Client: One leucine stands out at this site: it sits on a strand of the target, with several binder side chains gathered around it. The target is an acylphosphatase from Heteroconchia, and the binder is a nanobody.

The target sequence is MTDYPNYTDPSRFLSVDFEIVGLVQGVFFRKYALHAANKLGVTGWIKNTRTGGITGNIQGDKGRVALMKEWLCTVGSPQCVILACKFSNERELINLDHHHFTISPSDW

The starting nanobody is QLQLVESGGGLVQAGGSLRLSCTASGSTILMGWFRQGPGKEREFVAVIDTDGGRTYYVDSVKGRFTISRDNAKNTLYLQMNSLKSEDTAVYYCAAVSRSNRYKNYWGKGTRVTVSS

Predicted complex (target, then binder):
Amino acid sequence: MTDYPNYTDPSRFLSVDFEIVGLVQGVFFRKYALHAANKLGVTGWIKNTRTGGITGNIQGDKGRVALMKEWLCTVGSPQCVILACKFSNERELINLDHHHFTISPSDW
Amino acid sequence: QLQLVESGGGLVQAGGSLRLSCTASGSTILMGWFRQGPGKEREFVAVIDTDGGRTYYVDSVKGRFTISRDNAKNTLYLQMNSLKSEDTAVYYCAAVSRSNRYKNYWGKGTRVTVSS
């Protein structure tokens, strides 16, 4: 316990929304993302979109979120083809909103 | 290294039509259109699987825009009908090359202005 907080809030988490465009549905992307999130220690959710893409949210320690962002944009599932990814609504959290990473049902 | 060159942008009245083209210098597995309107972030418009012919569109353009590809010319198209002022943007072609499925490429963009 050598850490102590400073005025820059050293214990804060990050939350970021994401959207992935490509051949990412029907290729187990969400299943592989669940495994990656669990391995990296991030929480949030992921789902397919009506537009053939993937959307979701990731939360956790800044370094772990950065690794998950890289995985989402450059790795994905073995059969996927990622054309682009976008991150939005990045914000700092004192407490995580999600305790697990989950695959959400589609809204339709 | 894949080169992408867009063309077909211009000024058009609301309700009008334009056809955008994007010629790729090599083989692709996936191509798509993105756009960036004034003061906005770049957004997805449409994508086509060059092998299987699957297409996807953002909801705001469904029924108005059609993405297609001419395999013989290695050229991607976006037919834009019933244009609205909200479609004003720089339109970018993007692709994933067949030689490296982890590498994507972007064109320089072509400007579309919809006046009303």

Consultant: That is the target's Leu83, which meets the binder's Leu30, Phe34, Ala94 and Val96. Numbering runs sequentially along each chain, without an antibody scheme. Every structure and outcome we discuss is computed, not measured.

Client: The first mutant has asparagine in place of the binder's Tyr56, which rests against the target's Thr51 and Gly52. How does it fare?

Consultant: Predicted binding is improved, and this becomes the working design. Asn56 keeps the contact with Thr51 and gives up Gly52. Perhaps a compact polar side chain suits this spot beside a target loop better than a bulky ring.

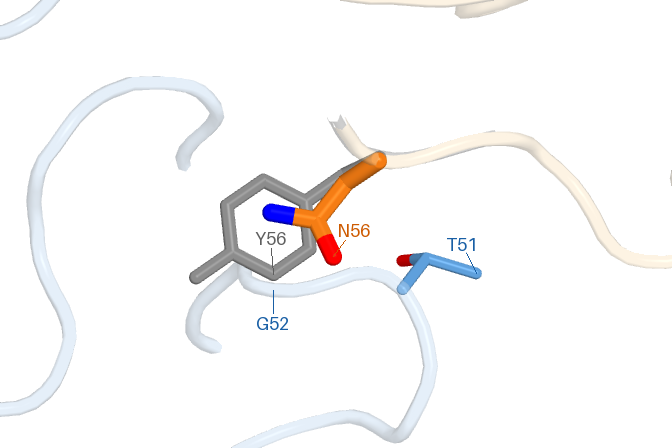
Asparagine in place of Tyr56, with the old side chain gray, the new one orange and the target's Thr51 and Gly52 blue. The close-ups each come from a single predicted structure, whose polar contacts are dashed; some don't hold up in repeat predictions, and the text doesn't count them.

Client: What about threonine in place of Ile29, with alanine in place of Val96? Both original residues touch the target's Val81, and Val96 also meets Leu83.

Consultant: That mutant ranks far worse, and no reliable bound arrangement is predicted. Both mutations take nonpolar surface away from a hydrophobic patch, which may be the trouble, but their effects can't be separated.

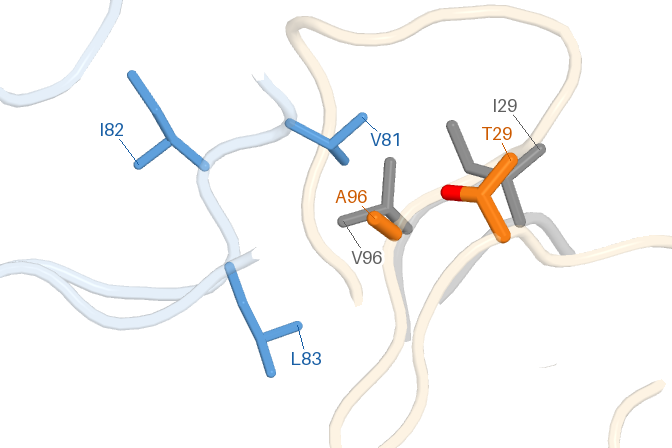
Threonine in place of Ile29 and alanine in place of Val96, near the target's Val81, Ile82 and Leu83.

Client: Suppose the only mutation is leucine in place of Ile29, next to the target's Val81.

Consultant: Predicted binding is essentially unchanged, so Ile29 stays. Leucine reaches Val81 too, suggesting that this contact doesn't depend on where the side chain branches.

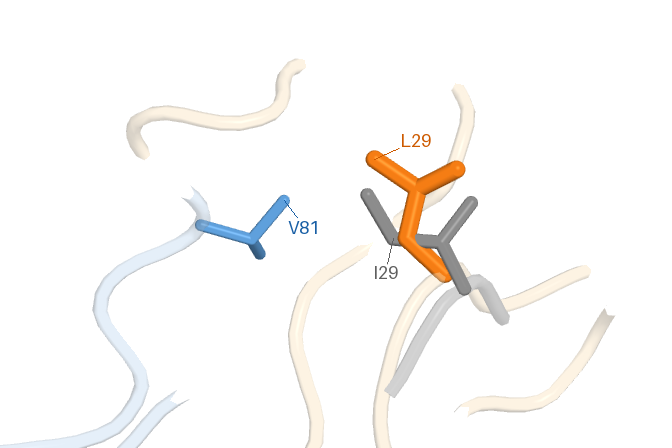
Leucine in place of Ile29, beside the target's Val81.

Client: The binder's Arg101 hydrogen-bonds to the backbone of Pro78 and Cys80 in a target loop. What happens with leucine in place of Arg101?

Consultant: It scores far below the working design, and the nanobody can't be placed with confidence. A leucine side chain donates no hydrogen bonds, so the likely cost is the loss of an anchor on that loop.

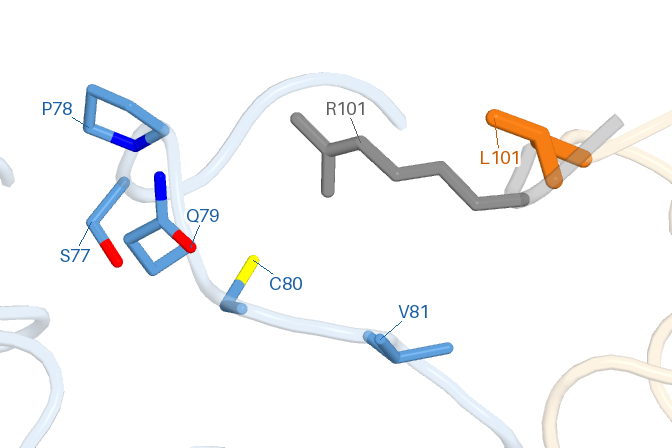
Leucine in place of Arg101, with the target's Ser77 through Val81.

Client: Take leucine in place of Val96 together with isoleucine in place of Tyr102. The valine lies against the target's Val81 and Leu83, while the tyrosine only grazes its Thr74 and Val75.

Consultant: Predicted binding is greatly reduced, with no trustworthy complex to inspect. Leucine may fit poorly in the valine's space, or the tyrosine may matter more than its light contacts suggest. Neither mutation is kept.

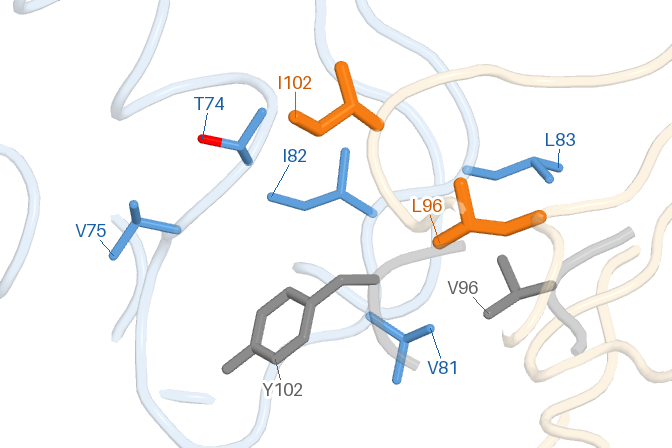
Leucine in place of Val96 and isoleucine in place of Tyr102, near the target's Thr74, Val75, Val81 and Leu83.

Client: And isoleucine in place of Val96 alone, facing the same Val81 and Leu83 on the target?

Consultant: It ranks far worse, and how it would dock is unclear. Isoleucine is hydrophobic and branched like valine, with just one more carbon. I infer that the fit here is tight and that being nonpolar isn't enough.

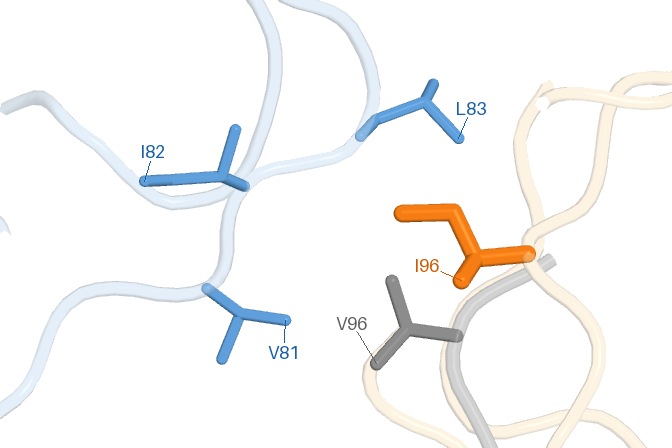
Isoleucine in place of Val96, by the target's Val81, Ile82 and Leu83.

Client: Another mutant has methionine in place of Val47 and phenylalanine in place of Asn104. Val47 just brushes the target's Leu83, and Asn104 hydrogen-bonds to that leucine's backbone.

Consultant: The pair scores far below the working design and yields no convincing complex. Phenylalanine can't make asparagine's hydrogen bond, and methionine might disturb the nanobody's own packing. Either or both could be responsible.

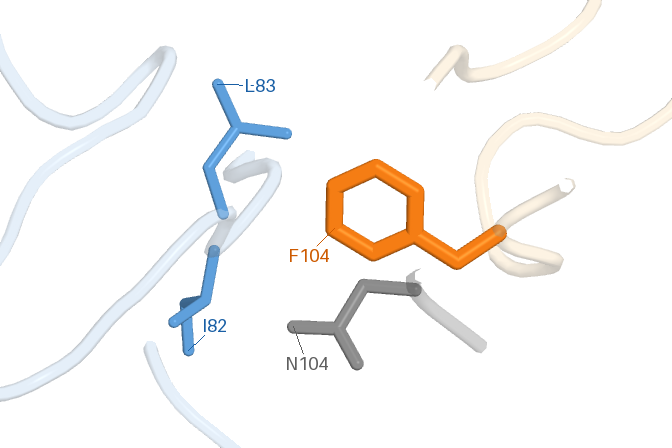
Phenylalanine in place of Asn104, next to the target's Ile82 and Leu83.

Client: The binder's Gly32 has only a glancing contact with the target's Leu83. What does valine in place of Gly32 do?

Consultant: It sharply reduces predicted binding, so glycine stays. The mutant's position on the target is uncertain, but glycine's lack of a side chain plausibly leaves room for Leu83 to settle among the neighboring binder residues.

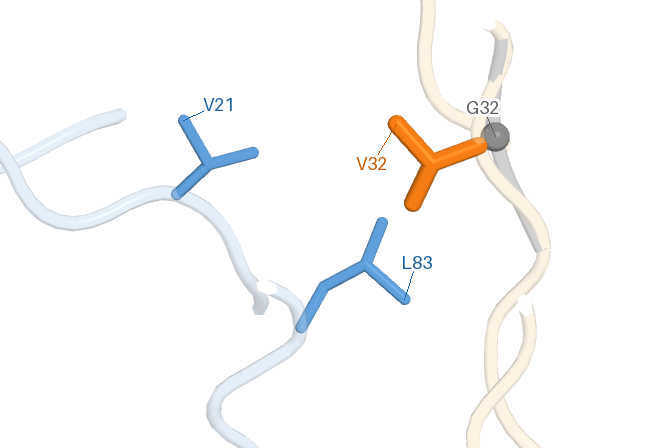
Valine in place of Gly32, laid onto the earlier design's pose, with the target's Val21 and Leu83.

Client: Back at the contact with the target's Val81, how about glutamine in place of Ile29?

Consultant: The ranking is about the same, and the working design keeps isoleucine. Glutamine still lies against Val81, and the binder's Arg101 gains a hydrogen bond to the backbone of the target's Ser77, with no evident net benefit. Position 29 seems to accept polar as well as nonpolar side chains.

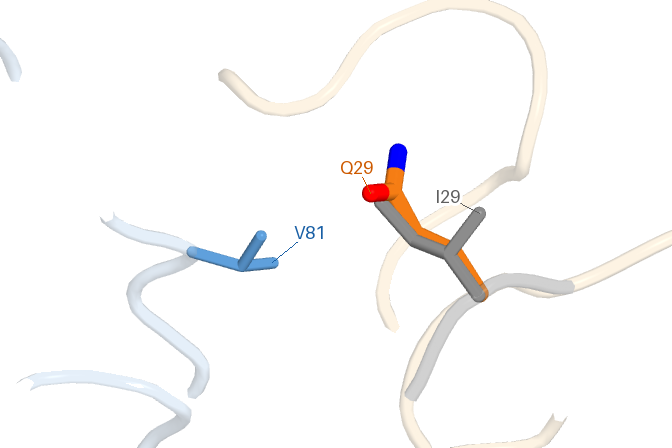
Glutamine in place of Ile29, beside the target's Val81.

Client: What of arginine in place of Asn104, the residue that bonds to the backbone of the target's Leu83?

Consultant: This mutant ranks better and is the new working design. Arg104 hydrogen-bonds instead to the backbone of Cys73 in a target helix, and lies along the target's Ile82 and Leu83. Its length probably lets it do both jobs, covering nonpolar surface with its stem while its charged tip reaches a backbone oxygen.

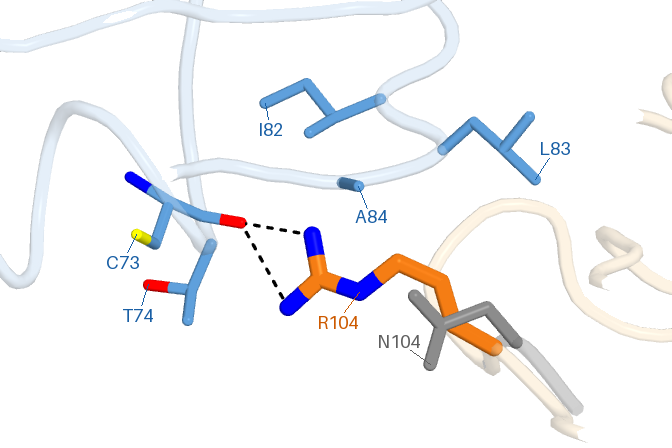
Arginine in place of Asn104, among the target's Cys73, Ile82 and Leu83.

Client: Now consider leucine in place of Asp49 with serine in place of Asn56. Those residues touch the target's Leu23 and Thr51, respectively.

Consultant: Predicted binding is reduced, so neither carries forward. Leu49 still meets Leu23, and Ser56 hydrogen-bonds to the backbone of Thr51, but the binder's Leu30 loses its own contact with Leu23. The new leucine may be displacing its neighbor, though serine could share the blame.

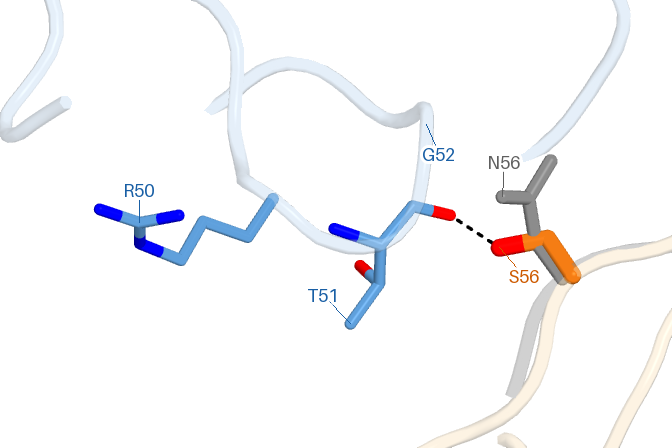
Serine in place of Asn56, near the target's Arg50, Thr51 and Gly52.

Client: How does tyrosine in place of Asn56 do alongside proline in place of Lys103? The asparagine touches the target's Thr51, and the lysine has no consistent partner on the target.

Consultant: That combination scores below the working design. Tyrosine again spans the target's Thr51 and Gly52, while proline makes no lasting contact. Tyrosine already compares poorly with asparagine here, and proline may add a cost by constraining the binder's loop.

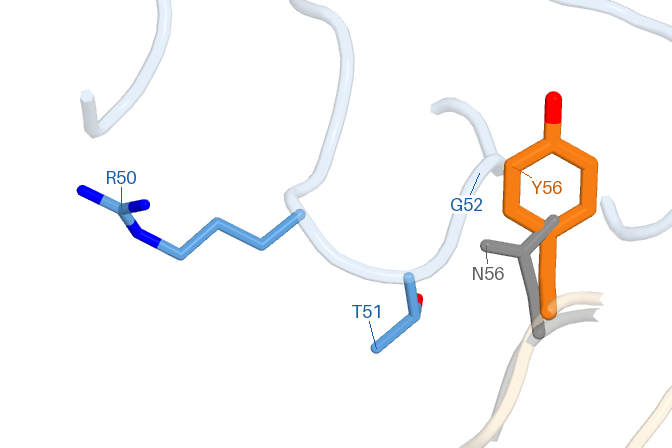
Tyrosine in place of Asn56, with the target's Arg50, Thr51 and Gly52.

Client: What about leucine in place of Ala95 with valine in place of Arg101? Ala95 scarcely reaches the target's Leu83, and Arg101 hydrogen-bonds to the backbone of its Pro78 and Cys80.

Consultant: That mutant ranks far worse, with no dependable placement, and neither mutation is kept. Valine at position 101, like leucine before it, can't supply arginine's hydrogen bonds. That may explain the result, though extra bulk at position 95 could also hurt.

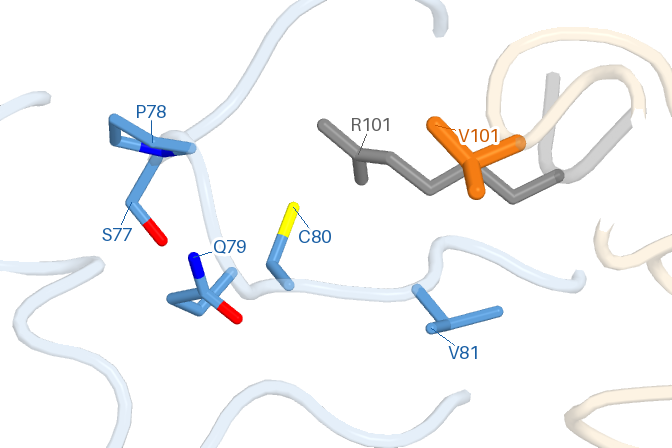
Valine in place of Arg101, with the target's Ser77 through Val81.

Client: Next is isoleucine in place of Leu30, plus asparagine in place of Asp49. Leu30 contacts the target's Gly22, Leu23, Val81 and Leu83, and Asp49 sits against that same Leu23.

Consultant: Together they improve predicted binding, and both join the working design. Ile30 holds on to Gly22, Leu23 and Leu83 but lets go of Val81, while Asn49 only skims Leu23. Removing a charge beside a hydrophobic residue may help, or isoleucine may fit better. Neither mutation can be credited alone.

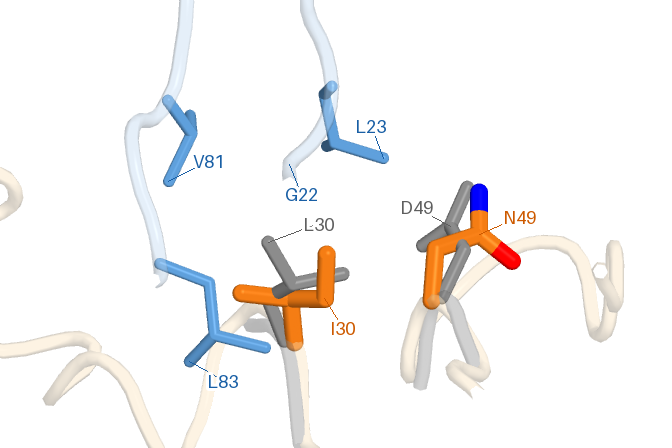
Isoleucine in place of Leu30 and asparagine in place of Asp49, by the target's Gly22, Leu23, Val81 and Leu83.

Client: On that working design, how does tyrosine in place of Asn56 do by itself, at the contact with the target's Thr51?

Consultant: It ranks worse, so asparagine remains. The ring adds the target's Gly52 to its Thr51 contact, but a backbone hydrogen bond from the binder's Arg42 to the target's Lys86 disappears. The bulk may shift how the nanobody sits, so that a local gain costs a contact elsewhere.

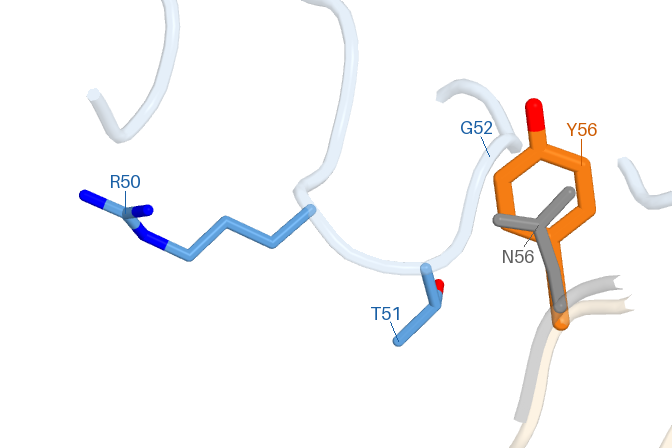
Tyrosine in place of Asn56, beside the target's Arg50, Thr51 and Gly52.

Client: What about tyrosine in place of Gly32, which lightly touches the target's Leu83?

Consultant: Predicted binding is greatly reduced, and no clear complex emerges. As with valine at this position, crowding is the likely reason, and glycine stays.

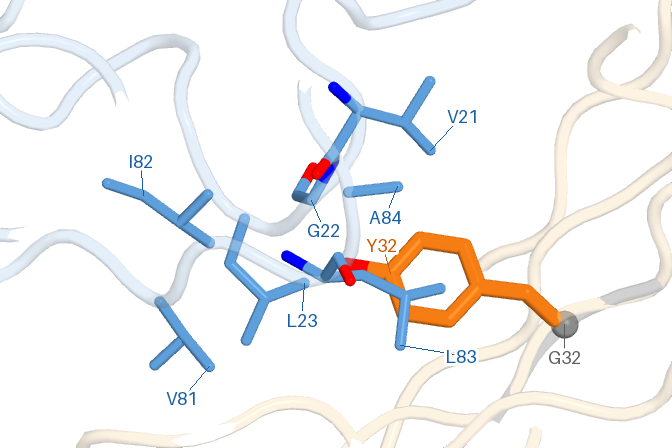
Tyrosine in place of Gly32, laid onto the earlier design's pose, near the target's Val21, Leu23 and Leu83.

Client: Which design is best overall?

Consultant: The one carrying Ile30, Asn49, Asn56 and Arg104, which ranks far better than the start and has a confidently predicted interface.

Its sequence is QLQLVESGGGLVQAGGSLRLSCTASGSTIIMGWFRQGPGKEREFVAVINTDGGRTNYVDSVKGRFTISRDNAKNTLYLQMNSLKSEDTAVYYCAAVSRSNRYKRYWGKGTRVTVSS

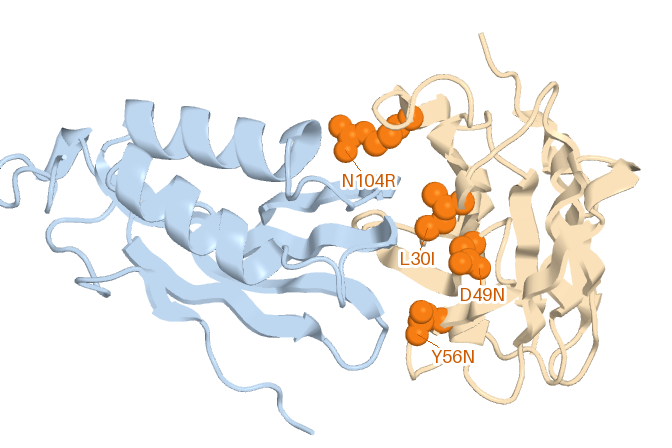
The final complex, target pale blue and binder pale orange, with side chains that differ from the start as orange spheres.

Client: So what does this target want?

Consultant: The predictions favor a close hydrophobic fit around the target's Leu83, from the binder's Ile30, Phe34, Ala94 and Val96, flanked by Phe44 and Trp106. They favor arginines at 101 and 104 to reach the target's backbone, while the binder's Glu41 forms a salt bridge with the target's Lys86 and Arg42 adds a backbone hydrogen bond to it. Asparagine is preferred to tyrosine at 56, Asn49 does well alongside Ile30, and position 29 tolerates leucine or glutamine. The predictions argue against enlarging Gly32, resizing Val96 or making position 101 nonpolar.